The target is a bacterial TfoX/Sxy family protein.

Target sequence: MSPARAMFGGYGLYRHDIFFGIIHKGRLYFKTDRITAARYRDRGMKPFKPSAAQTLKNYYEVPVEVLEVADELTAWASQATQR

Starting binder sequence: MDKEKILKIMEKALKAAENDEEGMKKFASYLAKLLGVDNPEIIYEIFKEIDSKQRKRILRVFIIVFPP

All structures and binding effects here are computed estimates, which only experiments could confirm.

## Candidate 1: E45D/I64D

Binder E45, in helix 3, grazed target Y11, while I64, in helix 4, lay against target A70, L73 and T74. Replacing both with aspartate gave a large predicted loss, and the starting design remained the parent sequence. The model could no longer place the binder reliably. A short carboxylate on that mostly nonpolar helical surface is the likelier culprit, although neither substitution was tested alone.

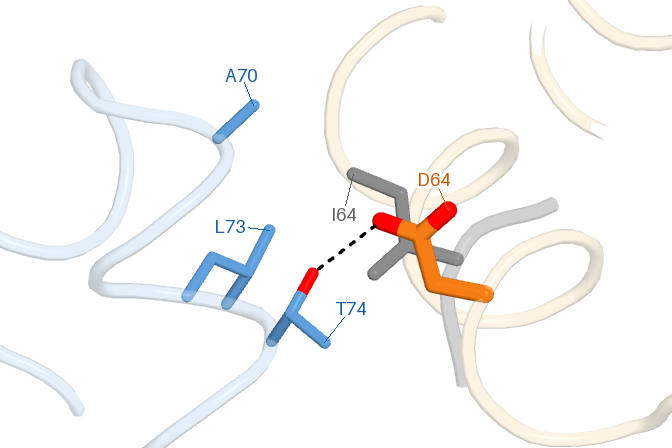
I64D beside target A70, L73 and T74, with the old side chain in gray, the new one in orange and target residues in blue. Each close-up shows one of several predicted models, with close polar atoms joined by dashes; the discussion ignores those that don't recur across predictions.

## Candidate 2: D38F/F66V

Both positions lay in binder loops: D38 had no consistent partner, and F66 packed against target P3, Y14 and F20. Predicted binding was essentially unchanged, and the pair was not kept. F38 found no partner either. V66 held P3 and F20 but gave up Y14, while binder F62 and V65 picked up target L13 and L73, respectively. An aromatic ring at 66 appeared dispensable.

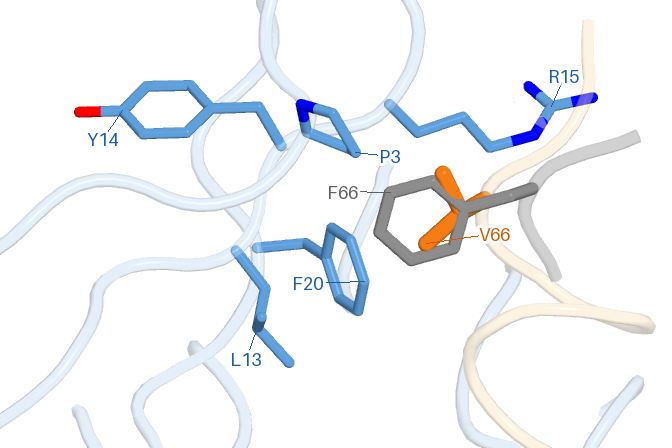
F66V with target P3, L13, Y14, R15 and F20.

## Candidate 3: E45R/I58L

Binder E45 sat at the edge of target Y11, and I58, in helix 4, rested on target I23 and L28. By the model, this candidate was less likely to bind, so it was dropped. R45 still only brushed Y11. L58 kept I23 but lost L28, and binder R57 lost its salt bridge to target E68. Leucine branches farther from the backbone than isoleucine and may have fitted this patch less well, though the arginine could also have contributed.

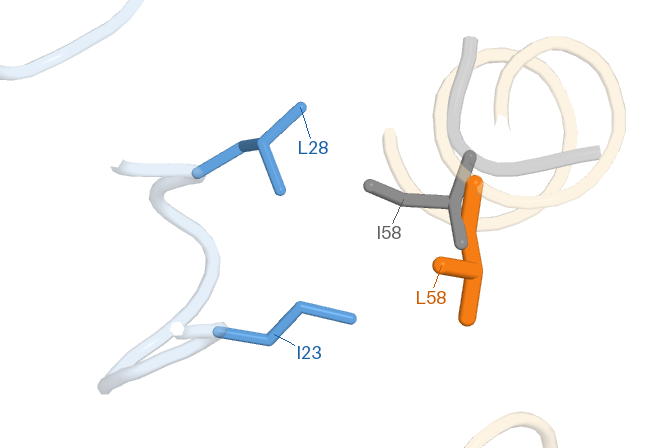
I58L with target I23 and L28.

## Candidate 4: L35S

L35, in binder helix 2, made no lasting contact with the target. Serine there left the prediction about level, and the parent sequence stood. S35 also stayed off the interface. Binder D38 gained hydrogen bonds to the backbone of target M1 and S2, while Q54 lost its bond to target G26 and R57 packed less extensively. These shifts may have offset one another.

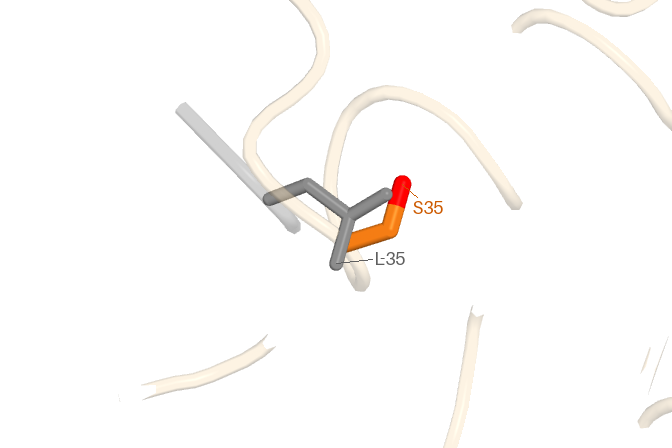
L35S, with no target residue near enough to be drawn.

## Candidate 5: V65K

Binder V65, at the end of helix 4, packed against target R15 and F20 and hydrogen-bonded to R15 through its backbone. Lysine produced a large predicted loss and was discarded. No dependable binding pose emerged. A long, positively charged side chain probably suited neither the ring of F20 nor the neighboring arginine.

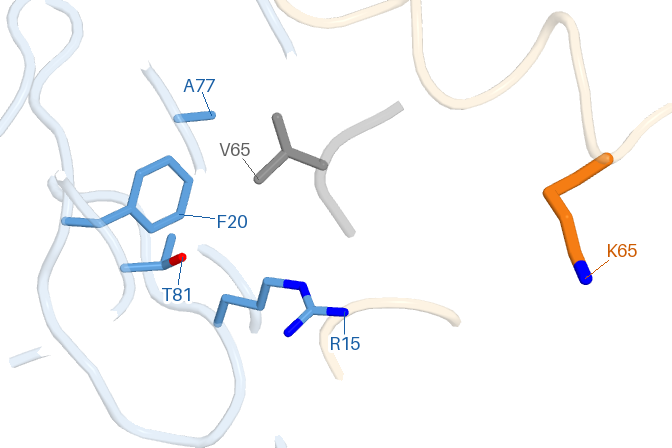
V65K laid onto the earlier design's pose, with target R15, F20, A77 and T81.

## Candidate 6: I64Y

Binder I64 spanned target A70, L73 and T74. With tyrosine in its place, the binder was more likely to bind, by the model, and this became the parent sequence. Y64 itself packed only on A70, but binder V65 now reached target L73, and F66 reached L13. The benefit may have come from the end of helix 4 settling differently, since the tyrosine's own contacts did not explain it.

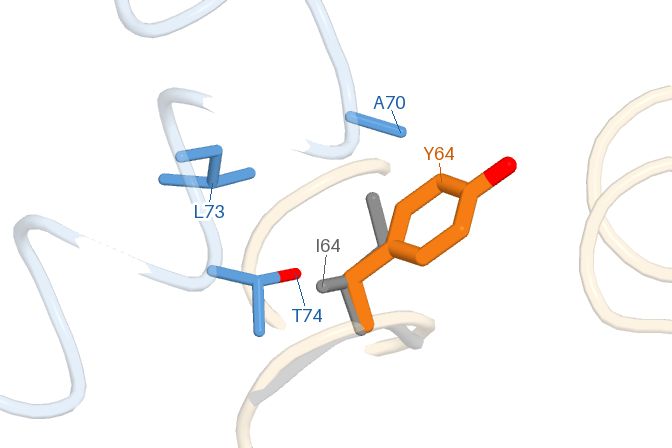
I64Y with target A70, L73 and T74.

## Candidate 7: I46V/R57K

Binder I46, in helix 3, packed on target Y11. R57, in helix 4, lay along target V64, L67 and E68, forming a salt bridge with the glutamate. These two conservative substitutions brought a large predicted loss and were not retained. V46 still met Y11, but K57 only skimmed V64 and L67 and made no salt bridge. Lysine preserves the charge but lacks arginine's reach and flat guanidinium group, so lost packing at 57 is a plausible cause. The smaller valine may have shared the blame.

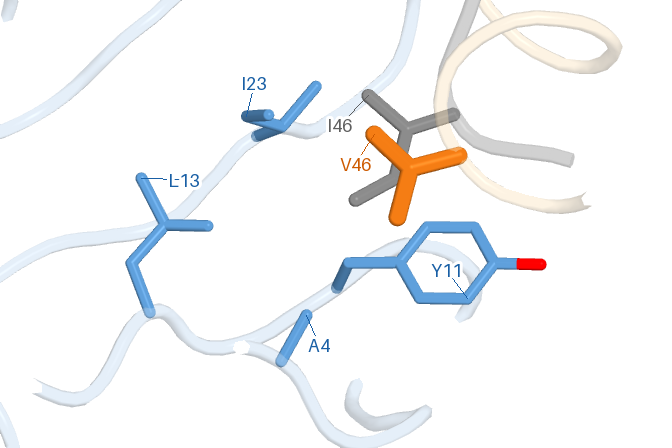
I46V with target A4, Y11, L13 and I23.

## Candidate 8: V37Y/Y64E

V37, in a binder loop, touched target P3, and Y64 sat on target A70. The model saw no real difference, so the parent sequence was kept. Y37 stayed on P3, now joined by binder I42 and I43, and E64 packed against A70 and L73. Position 64 could therefore accept a negative charge, at least in this pairing. Glutamate's extra methylene may allow it to pack while holding its carboxylate clear, which would be harder for the aspartate of candidate 1.

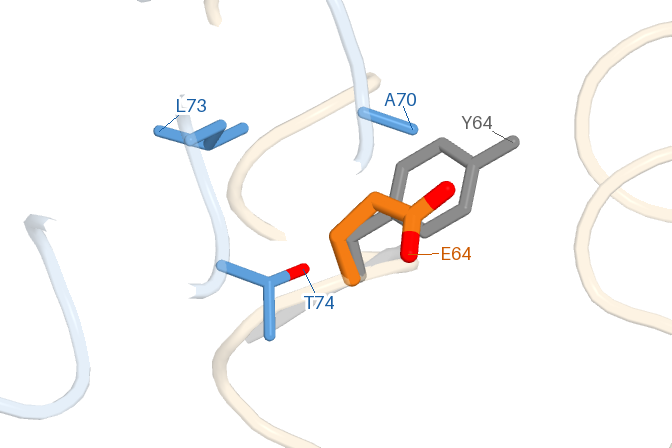
Y64E with target A70, L73 and T74.

## Candidate 9: R57W/V65D

Binder R57 contacted target V64, L67 and E68. V65 now nestled among target F20, L73 and A77, with its backbone bonded to R15. The candidate was far less likely to bind, by the model, and was set aside. It had no reliable pose from which to read contacts. Aspartate would put a charge in a hydrophobic pocket, and tryptophan would add rigid bulk where a flexible arginine had lain; either might have been enough.

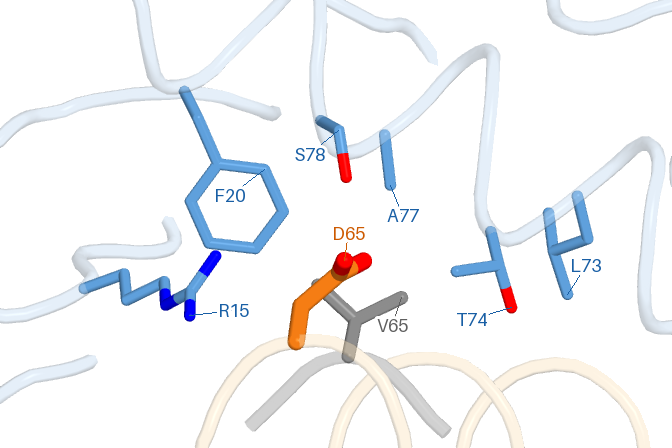
V65D with target R15, F20, L73, T74, A77 and S78.

## Candidate 10: V65I

This substitution added one carbon to the binder valine seated against target F20, L73 and A77. The result was a predicted loss, and valine stayed. I65 preserved the backbone hydrogen bond to R15 and the packing on F20 and A77, but no longer touched L73. With hydrophobicity and beta-branching both conserved, the likely problem was size.

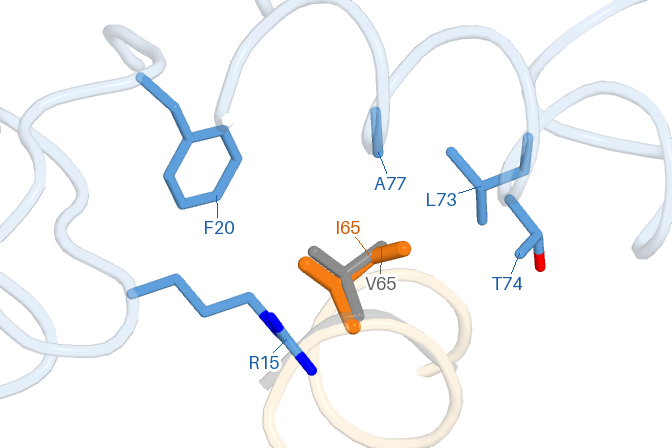
V65I with target R15, F20, L73, T74 and A77.

## Candidate 11: E45K/F66L

In the parent sequence, binder E45 packed on target Y11, and F66 covered target P3, L13, Y14 and F20. Together the substitutions gave a predicted gain, and both were carried forward. K45 only glanced off Y11, and L66 retained just P3 and F20, so the thinner contacts did not account for the improvement. As with the earlier valine, an aliphatic residue seemed sufficient at 66, but the credit could not be divided between the two changes.

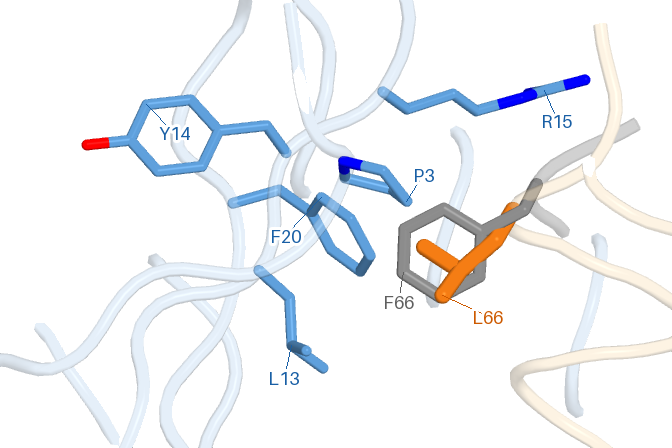
F66L with target P3, L13, Y14, R15 and F20.

## Candidate 12: N19G

N19 lay in a binder loop with no steady partner on the target. Glycine made no appreciable difference to predicted binding and was not adopted. G19 likewise made no contact, as expected for a remote loop, and the added packing of binder R60 on target L73 and Y64 on T74 brought no evident benefit.

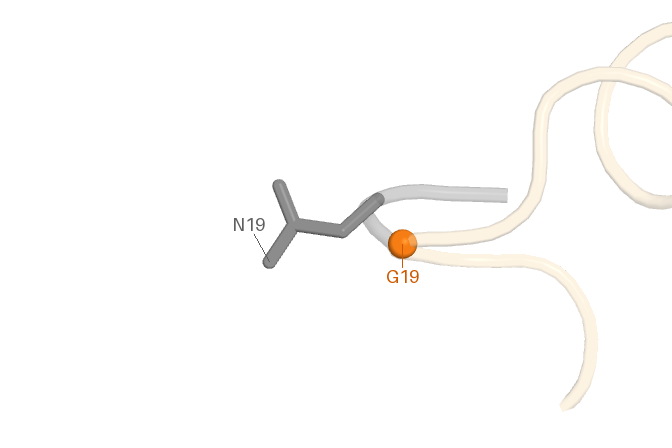
N19G, with no target residue within drawing range.

## Candidate 13: I58K/F62I

Both residues belonged to binder helix 4, where I58 packed on target I23 and L28 and F62 lightly touched I23. A large predicted loss followed, leaving the parent sequence in place. The model found no convincing docked arrangement. Burying a lysine against these aliphatic strand residues would be costly and seems the main suspect, although removing the F62 ring could also have weakened the interface or the binder's own fold.

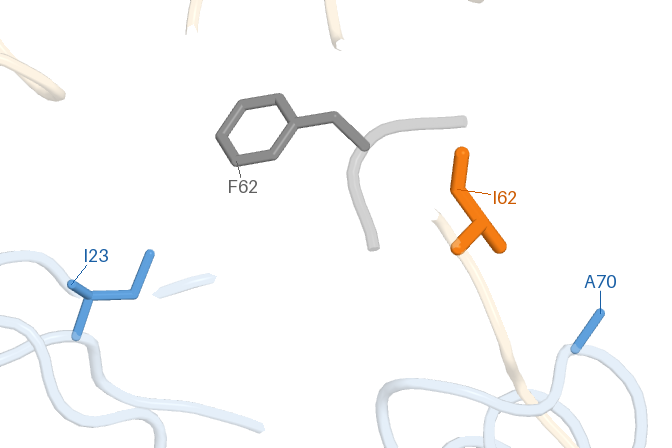
F62I laid onto the earlier design's pose, with target I23 and A70.

## Candidate 14: V65L

Binder V65 still occupied the site formed by target F20, L73 and A77, its backbone bonded to R15. Leucine made the design much less likely to bind, by the model, and was rejected. L65 lay against R15 and F20, having lost L73, A77 and the hydrogen bond. Its longer reach probably kept it from seating and displaced the backbone. Together with the milder penalty for isoleucine, this suggested a pocket selective for shape as well as hydrophobicity.

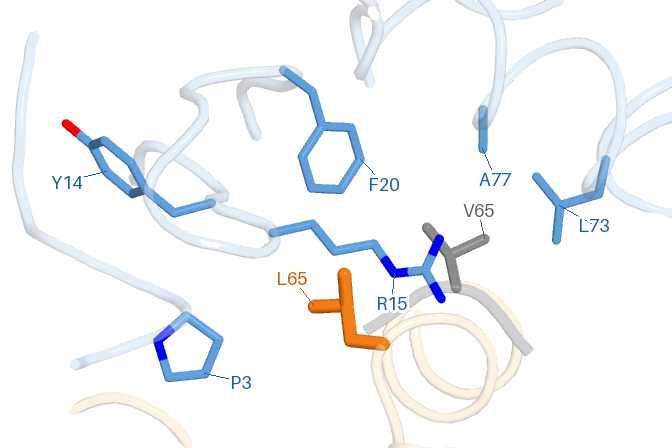
V65L with target P3, Y14, R15, F20, L73 and A77.

## Candidate 15: E49M

E49, in binder helix 3, both packed against target Y11 and hydrogen-bonded to it. Methionine was neutral in the prediction, and the parent sequence kept its glutamate. M49 maintained the packing without the hydrogen bond. That bond may have been worth little in competition with water, or the more hydrophobic side chain may have compensated.

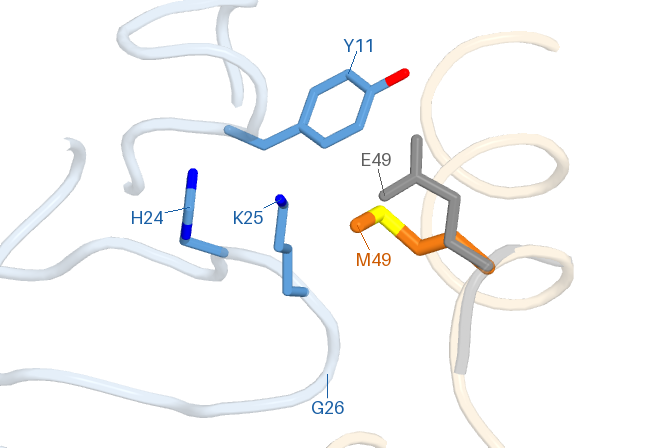
E49M with target Y11, H24, K25 and G26.

## Candidate 16: E22K/I50A

Binder E22, in helix 2, had no regular contact with the target, while I50, in a loop, pressed on target G26. The pair yielded a predicted gain and was kept. K22 remained outside the interface, and A50 scarcely reached G26. Elsewhere, binder D38 packed on target S2 and made a backbone hydrogen bond to it, and I46 reached I23. Meanwhile Q54 lost its hydrogen bond to G26, and R57 its salt bridge to E68. Trimming residue 50 may have let the binder settle differently, but an effect of the charge reversal at 22 could not be excluded.

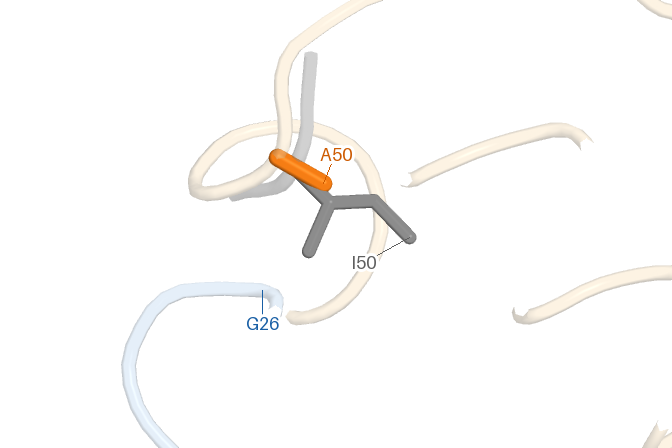
I50A with target G26.

## The resulting design

Candidate 16 was the best overall, combining E22K/E45K/I50A/I64Y/F66L. It had a confidently modelled interface and showed a large predicted gain over the starting design.

Final binder sequence: MDKEKILKIMEKALKAAENDEKGMKKFASYLAKLLGVDNPEIIYKIFKEADSKQRKRILRVFIYVLPP

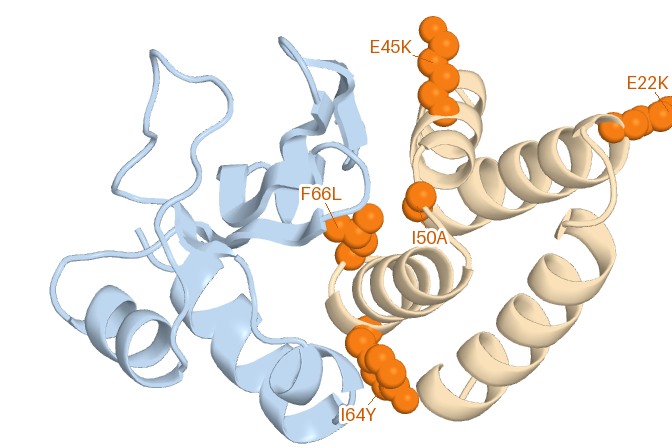
The whole final complex, with the target in pale blue, the binder in pale orange and side chains that differ from the start as orange spheres.

The predictions favored a closely fitted, largely hydrophobic face on binder helix 4. The clearest preference was for valine at 65, set against target F20, L73 and A77 with its backbone bonded to R15. Isoleucine at 58 covered target I23, G26 and L28, supported by V61 on L28 and L73 and F62 on I23. Arginine was preferred at 57, although it was only ever replaced in pairs. Its packing on target V64 and L67 may matter more than the salt bridge, which the best design lacked; there, binder R60 hydrogen-bonded to the backbone of L67 and E68.

The margins were more forgiving. Tyrosine was favored over isoleucine at 64, beside target A70 and L73, and a nonpolar residue such as leucine sufficed at 66, against P3 and F20. Binder I42, K45, I46 and E49 gathered around target Y11, with no predicted need for the hydrogen bond from 49, while V37 and D38 met target P3 and S2.

Above all, the model disfavored charge or extra bulk at 65. Aspartate at 64, leucine or lysine at 58, and lysine or tryptophan at 57 also appear best avoided, though each was seen only alongside another substitution.